# Side-chain swaps in a minibinder against a YfiR family protein

The target is a YfiR family protein from Fulvivirgaceae, possibly just one domain of it.

Target sequence: MRKNLVVGIVGKSPVQDEFEKILQSRNNSTISVKKITSAEAATCDIVFLPEKQNSMFNTIMENTSRKSILIVTEAPGLTKKGACISFQREKNKLGFAVNKSTLDLRSLRVSSTLLNLSQQI

Starting binder: SSLFNDLKNLLVDIAERINSSDSSKSLSVFLKIAILLILLIAIFFARKEEDEEEEEEFEELAKKIYKKQQKKLEEEKKN

A model of the two together, with the target as the first chain:
């Protein structure tokens, strides 16, 4: 039975370690989190690119081109280079920026509620 | 609806971890996980054409958790 949603995390990140612990504590079968190489990016529904692996960004974008895969970067500002979502810190808040054009090209729907969340920072 | 409940419970679990976190490093990691989970559930609804009431429930829950998490992060920075 295929798990419904796959989160790929490029390389090593505390985000993967803690996410896996939460999923395992619930015996969850709906979400799979895995450490990936850039070559495996096309097997995921979301790809998370940690800041320490920023050098892989262009390869990730190339390997996932034209696929309905959400690219999320930990480093800010990569939405300007085509990432779907980049985390950003403004003052004492952690939010995210959205590239709507990239989402549209990848056929990824984002509700107005989620877009509003990204704009409240 | 059982699938939605599983996803909702995971989101609540992450929110509880954020609420009980004592370090700004752990809080930042859990907040990133929460945002990723919110985005993942949003993709799930977009693909499966789920019940509109469940999607609305999810979006209200995500909004509440996101705003509460931001307040928690602001409080940790003051300490």
């Amino acid at each position: 039975m295929r798990k419904n949603l796959v989160v790929g995390i490029v390389g090593k990140s505390p985000v993967q370690d803690e996410f896996e612990k939460i999923l395992q504590s619930r015996n969850n079968s709906t979400i799979s989190v895995k450490k990936i190489t850039s070559a495996e990016a096309a097997t995921c529904d979301i790809v998370f690119l940690p800041e320490k692996q920023n050098s892989m960004f262009n390869t990730i974008m190339e390997n996932t081109s034209r696929k309905s895969i959400l690219i999320v970067t930990e480093a800010p500002g990569l939405t300007k280079k085509g990432a779907c979502i980049s985390f950003q810190r403004e003052k004492n808040k952690l939010g995210f920026a959205v590239n709507k054009s990239t989402l549209d090209l990848r056929s990824l729907r984002v509700s107005s509620t989620l877009l509003n969340l990204s704009q409240q920072i | 609806s059982s699938l939605f409940n599983d996803l909702k419970n995971l989101l609540v679990d992450i929110a509880e971890r954020i609420n009980s976190s004592d370090s700004s490093k752990s809080l930042s990691v859990f907040l990133k996980i929460a945002i990723l989970l919110i985005l993942l559930i949003a993709i799930f609804f977009a693909r499966k054409e789920e019940d509109e009431e469940e999607e609305e429930e999810f979006e209200e829950l995500a909004k509440k958790i996101y705003k509460k998490q931001q307040k928690k992060l602001e409080e940790e920075k003051k300490n």

Every structure and outcome here is a model's prediction of the interface, not a laboratory measurement.

## Trial 1

Swapping the binder's Phe30 to Val (helix 2), Lys48 to Arg (a loop) and Glu59 to Arg (helix 3) leaves predicted affinity about level with the baseline, the starting design. Val30 gives up contact with target Glu18, and Arg59 hydrogen-bonds to target Thr113 but no longer to Ser111. Neither residue at position 48 steadily touches the target. The baseline stays.

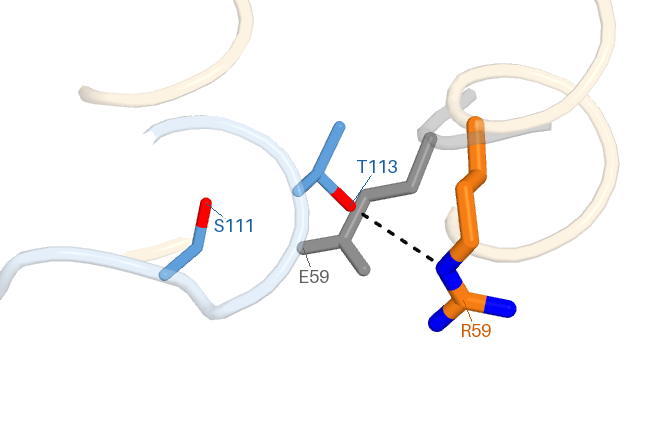
Binder Glu59 to Arg beside target Ser111 and Thr113, with the old side chain gray, the new one orange and target residues blue. The close-ups each come from a single predicted structure, whose polar contacts are dashed; the discussion ignores those that don't recur across predictions.

## Trial 2

Phe30 to Gly, Ile33 to Val and Leu37 to Ile, all in binder helix 2, are expected to make little difference and are not kept. Gly30 only grazes target Glu18. Val33 and Ile37 still meet target Phe19, and Val33 adds Val15, suggesting that similar hydrophobic side chains can do the same job here.

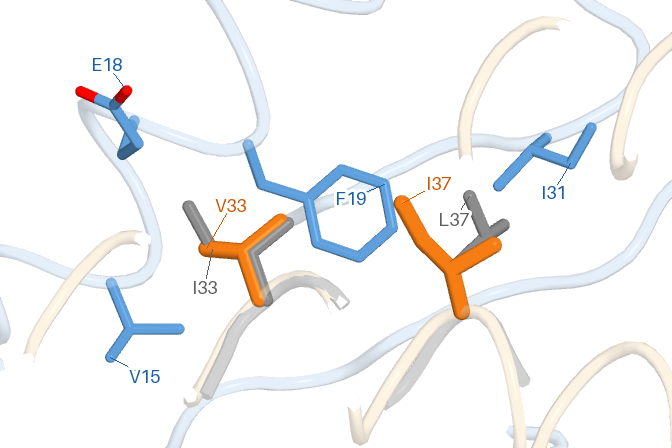
Binder Ile33 to Val and Leu37 to Ile, with target Val15, Glu18, Phe19 and Ile31.

## Trial 3

With Lys77 to Glu, in the binder's final loop, predicted binding holds steady. The swap removes a positive charge near target Arg89 and preserves contact with Asn92. No salt bridge forms, and the repulsion apparently cost little. Lys77 stays.

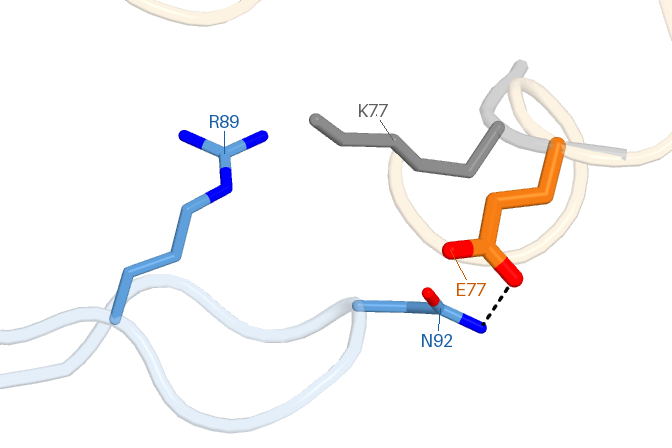
Binder Lys77 to Glu, with target Arg89 and Asn92.

## Trial 4

Leu40 to Tyr, Phe44 to Arg and Phe45 to Met, in binder helix 2, are together expected to hurt, and are dropped. Leu40 nestles among target Leu5, Val7, Ile31 and Ile46, whereas Tyr40 loses Val7 and Ile31. The phenylalanines had only brushed the target, and their replacements make no steady contact. A poor fit for the bulky tyrosine is plausible, though not isolated.

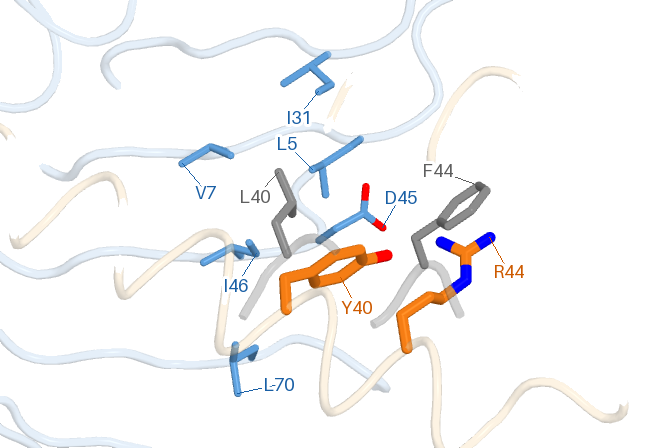
Binder Leu40 to Tyr and Phe44 to Arg, with target Leu5, Val7, Ile31, Asp45, Ile46 and Leu70.

## Trial 5

Predicted affinity scarcely moves with the binder swaps Arg17 to Gln (helix 1), Glu74 to Thr (helix 3) and Lys77 to Leu. Thr74 trades a salt bridge with target Lys93 for a hydrogen bond to the Asn92 backbone. Leu77 still touches target Asn92, and position 17 remains marginal. This edge seems tolerant, and the baseline is unchanged.

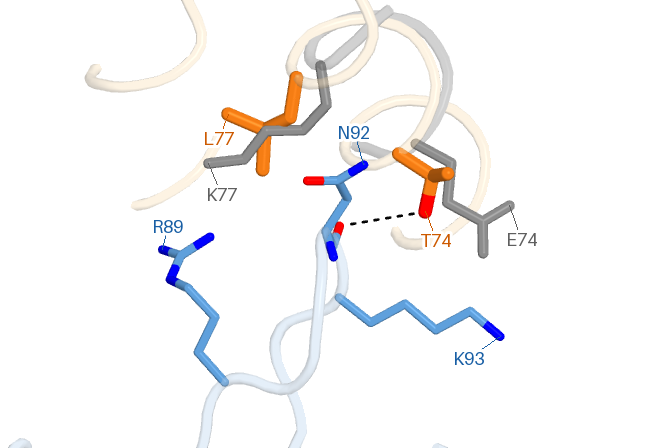
Binder Glu74 to Thr and Lys77 to Leu, with target Arg89, Asn92 and Lys93.

## Trial 6

Lys32 to Ala in binder helix 2, with Lys63 to Ile and Gln70 to Leu in helix 3, is predicted to diminish binding sharply. The variant cannot be placed reliably and is discarded. Lys32 had lain against target Val15, Phe87 and Leu94 while pairing with Glu74, and Gln70 had hydrogen-bonded to the target's Leu94 backbone. Neither replacement can make those polar links, so either could matter. Lys63 was peripheral.

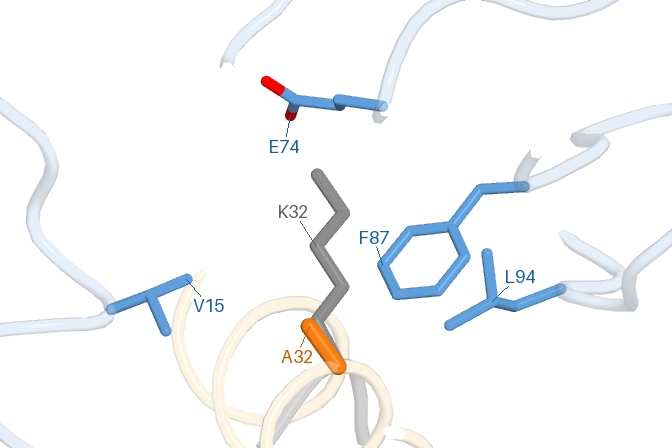
Binder Lys32 to Ala, with target Val15, Glu74, Phe87 and Leu94.

## Trial 7

Leu39 to Asn and Phe44 to Tyr in binder helix 2, with Ala62 to Ile in helix 3, are predicted to boost binding, and all enter the baseline. Ile62 reaches target Leu117, which alanine did not. Asn39 retains contact with target Leu70 and Ile85, while Tyr44 has no steady partner. The added hydrophobic contact may explain the gain, but the swaps are not separated.

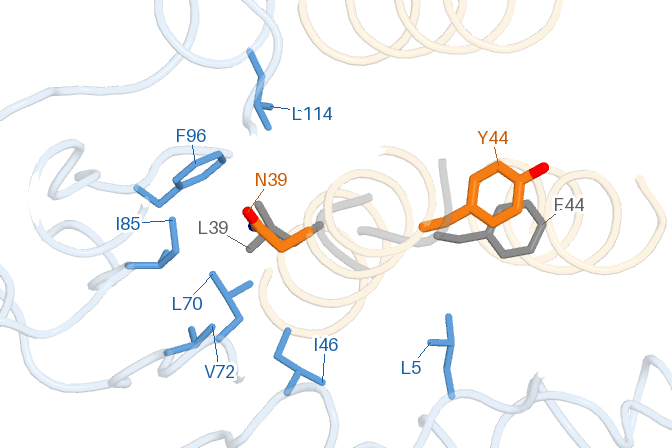
Binder Leu39 to Asn and Phe44 to Tyr, with target residues including Leu5, Leu70 and Ile85.

## Trial 8

Leu3 to Gly and Leu7 to Phe in binder helix 1, plus Ile33 to Pro in helix 2, send predicted affinity steeply down. No trustworthy binding position emerges, and none is kept. Both leucines had touched target Leu5, and Ile33 had covered target Glu18, Phe19 and Ile22. Glycine and proline tend to destabilize helices, so structural damage may compound the lost packing.

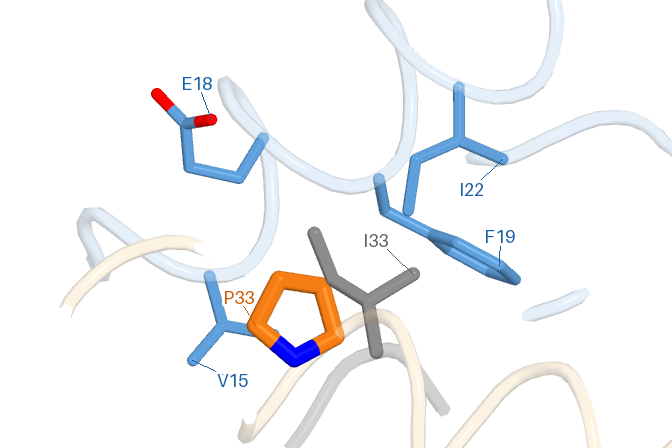
Binder Ile33 to Pro, with target Val15, Glu18, Phe19 and Ile22.

## Trial 9

The binder swap Leu40 to Arg, alone, is expected to hurt. Like tyrosine earlier, arginine still touches target Leu5 and Ile46 but loses Val7. This hydrophobic patch probably suits a compact, nonpolar side chain better than a larger one with a polar tip. Leu40 remains.

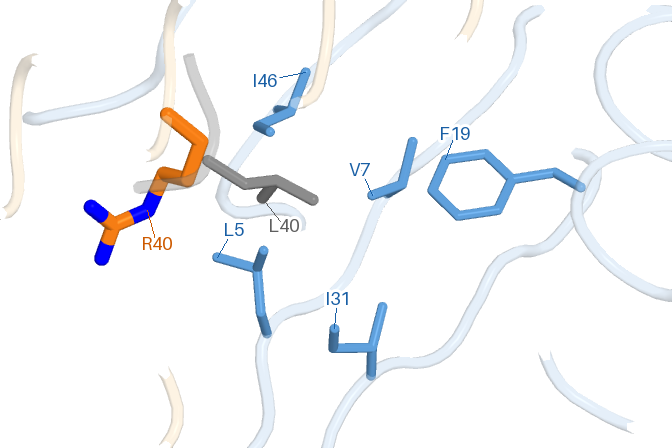
Binder Leu40 to Arg, with target Leu5, Val7, Phe19, Ile31 and Ile46.

## Trial 10

The binder swaps Ile38 to Val (helix 2), Glu50 to Ile (a loop) and Leu73 to Met (helix 3) have no clear predicted effect and are set aside. Val38 keeps target Leu114, and Met73 keeps Asn92 and Lys93. Ile50 forfeits a salt bridge with target Arg109, which therefore looks dispensable.

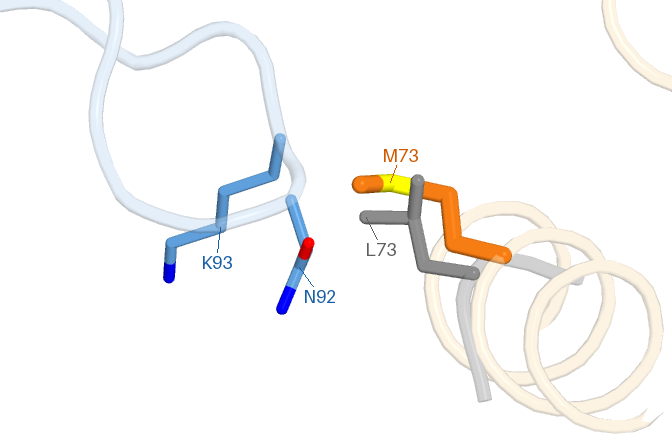
Binder Leu73 to Met, with target Asn92 and Lys93.

## Trial 11

With Leu36 to Lys in binder helix 2, predicted affinity falls heavily, and the model finds no dependable pose. Leu36 sits among target Phe19, Ile46, Phe48 and Val72. Burying a charge among these nonpolar side chains is probably very costly, and this lone swap marks the position as critical. The baseline keeps leucine.

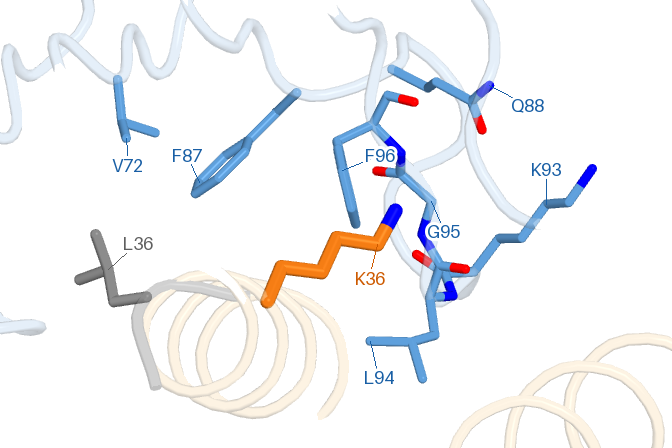
Binder Leu36 to Lys, laid onto the earlier design's pose, with target residues including Val72, Phe87, Leu94 and Phe96.

## Trial 12

Asp6 to Asn and Asn9 to His in binder helix 1, with Ala46 to His in helix 2, are predicted to diminish binding and go no further. Asn6 and His9 preserve contacts with target Thr30 and Arg26, respectively. His46 loses target Leu108, and the binder's Glu50 parts from target Arg109. Crowding by the larger histidine at position 46 is one possible cause.

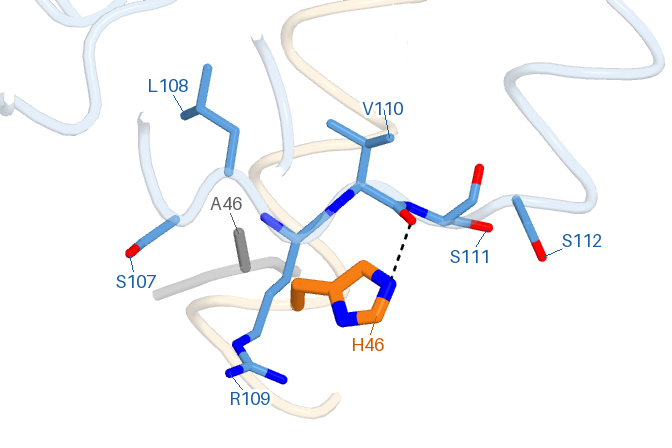
Binder Ala46 to His, with target Ser107, Leu108, Arg109, Val110, Ser111 and Ser112.

## Trial 13

Gln69 to Ile, in binder helix 3, is expected to help and joins the baseline. Glutamine had hydrogen-bonded to the target's Asn92 backbone and touched Lys93 and Leu94, while isoleucine keeps only Leu94. A nonpolar neighbor may suit that leucine better, but the contacts alone do not explain the gain.

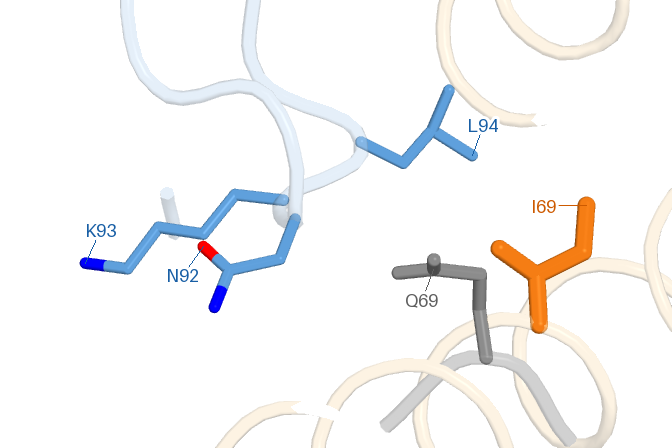
Binder Gln69 to Ile, with target Asn92, Lys93 and Leu94.

## Trial 14

Predicted affinity falls with the binder swaps Phe30 to Val, Glu59 to Arg and Ile62 to Gln, so the baseline stands. Val30 leaves target Glu18, and Arg59 loses the hydrogen bonds to target Ser111 and Thr113. Gln62 exchanges packing against Thr113 for a hydrogen bond to Ser111. The first two swaps were tolerated in trial 1, which casts suspicion on Gln62, although the baseline has since changed.

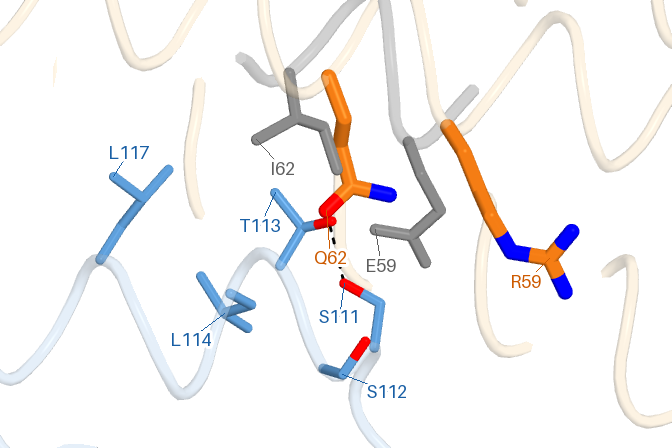
Binder Glu59 to Arg and Ile62 to Gln, with target Ser111, Ser112, Thr113, Leu114 and Leu117.

## Trial 15

The binder swaps Asp13 to Thr (helix 1), Ala42 to Ser (helix 2) and Phe58 to Trp (helix 3) are expected to hurt and are not adopted. Thr13 replaces a salt bridge to target Arg26 with a hydrogen bond. Ser42 adds a hydrogen bond to the target's Ser111 backbone, while Trp58 loses a faint contact with that residue. Losing the charge pair may outweigh the new bond.

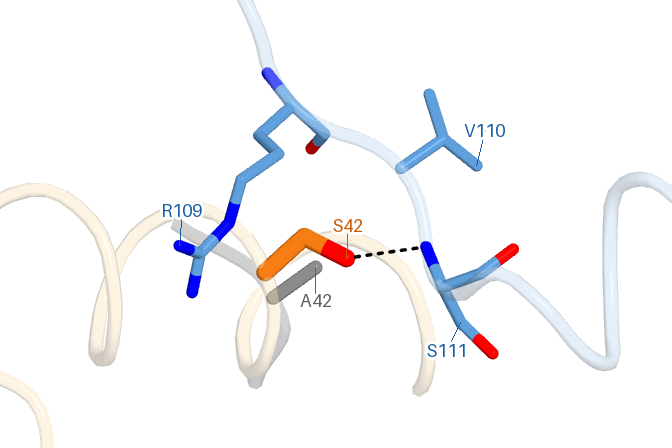
Binder Ala42 to Ser, with target Arg109, Val110 and Ser111.

## Trial 16

With Ile14 to Ala in binder helix 1, and Phe30 to Tyr and Leu31 to Phe in helix 2, predicted affinity rises, and all are carried forward. Tyr30 hydrogen-bonds to target Glu18 and reaches Ile22, from which Ala14 has largely withdrawn. Phe31 extends beyond target Leu94 to Phe87, Gly95 and Phe96. The binder's Arg17 also pairs with target Glu18. Both the aromatic packing and the polar links could contribute.

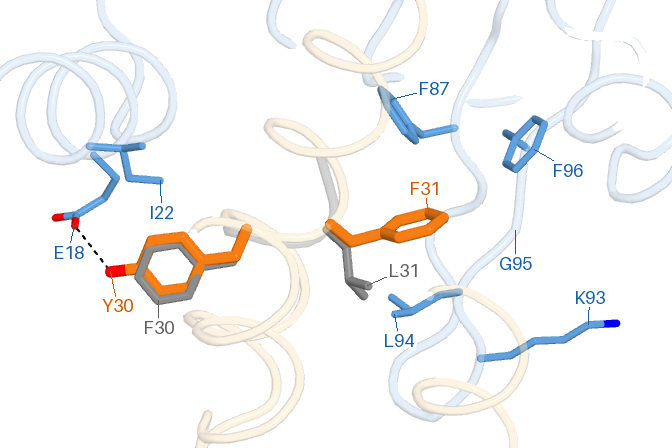
Binder Leu31 to Phe and Phe30 to Tyr, with target residues including Glu18, Ile22, Phe87, Leu94 and Phe96.

## Trial 17

Ser28 to Tyr, in binder helix 2, is expected neither to help nor to hurt. The ring rests on target Leu94, which serine only skimmed. Binder Leu27 and Phe31 already touch that leucine, so more coverage may add little. Ser28 stays.

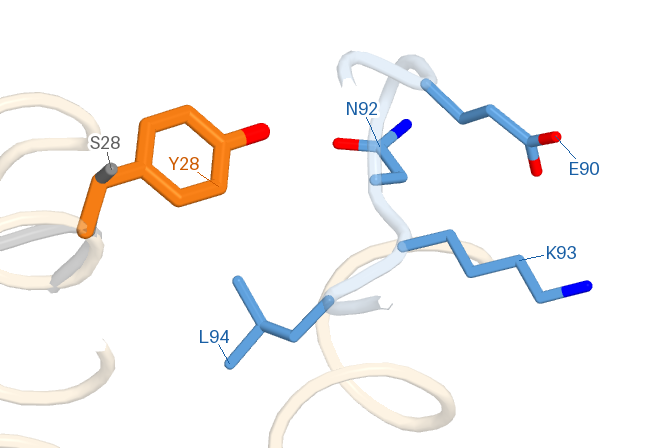
Binder Ser28 to Tyr, with target Glu90, Asn92, Lys93 and Leu94.

## Trial 18

Asp13 to Ala in binder helix 1, with Val29 to Thr and Leu36 to Pro in helix 2, is predicted to diminish binding greatly, and the set is dropped. Ala13 cannot form the salt bridge with target Arg26, Thr29 loses Pro14, and Pro36 loses Phe19 and Phe48. Given trial 11, position 36 is the leading suspect, and proline may also distort the helix.

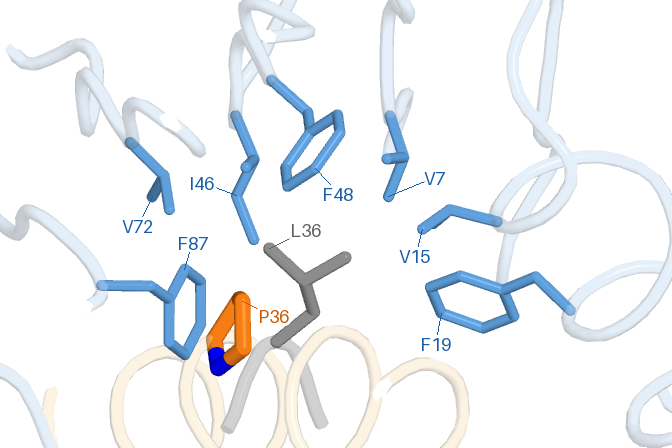
Binder Leu36 to Pro, with target residues including Phe19, Ile46, Phe48 and Val72.

## Trial 19

The binder swap Ala42 to Asp leaves predicted affinity essentially unchanged and is not kept. Where alanine made only glancing contact, aspartate forms a salt bridge with target Arg109 and a hydrogen bond to the Ser111 backbone. The cost of stripping water from the charge may cancel these gains.

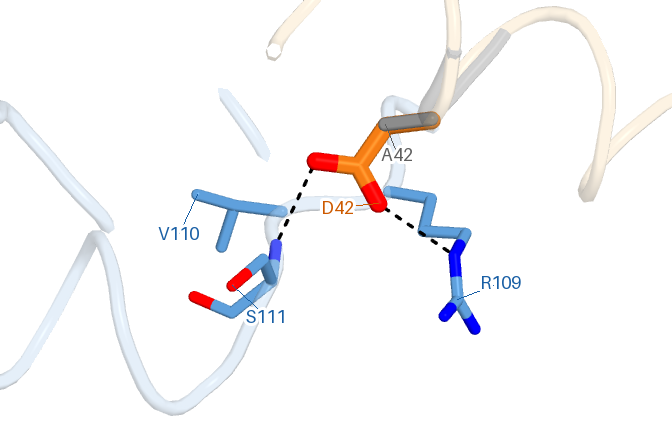
Binder Ala42 to Asp, with target Arg109, Val110 and Ser111.

## What this target wants

The best design combines the swaps from trials 7, 13 and 16. Its interface is confidently modelled, and its predicted binding is far better than the start's.

Final binder: SSLFNDLKNLLVDAAERINSSDSSKSLSVYFKIAILLINLIAIYFARKEEDEEEEEEFEELIKKIYKKIQKKLEEEKKN

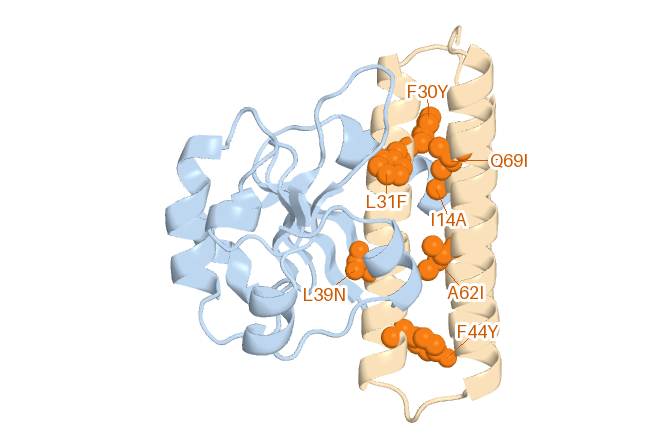
The final complex, with the target pale blue, the binder pale orange and side chains that differ from the start as orange spheres.

The predictions favor an intact helix 2 laid across the target's hydrophobic surface. Binder Leu36, against target Phe19, Phe48 and Val72, and Leu40, against target Leu5, Val7, Ile31 and Ile46, have the clearest support. Binder positions 33 and 37 accept similar aliphatic side chains beside target Phe19.

Around this core, the predictions favor binder Phe31 against target Phe87 and Phe96, Tyr30 bonding to target Glu18, and Ile62 near target Thr113, though each arrived with other swaps. Binder Ile69 helps on its own in the model. Binder Lys32 and Asp13, paired with target Glu74 and Arg26, look worth keeping, on evidence from combined swaps only.

The predictions argue against positive charge at binder positions 36 and 40, bulky polar side chains at 40, and proline within helix 2. Extra contacts at the rim, as at binder positions 28 and 42, bring no predicted gain by themselves.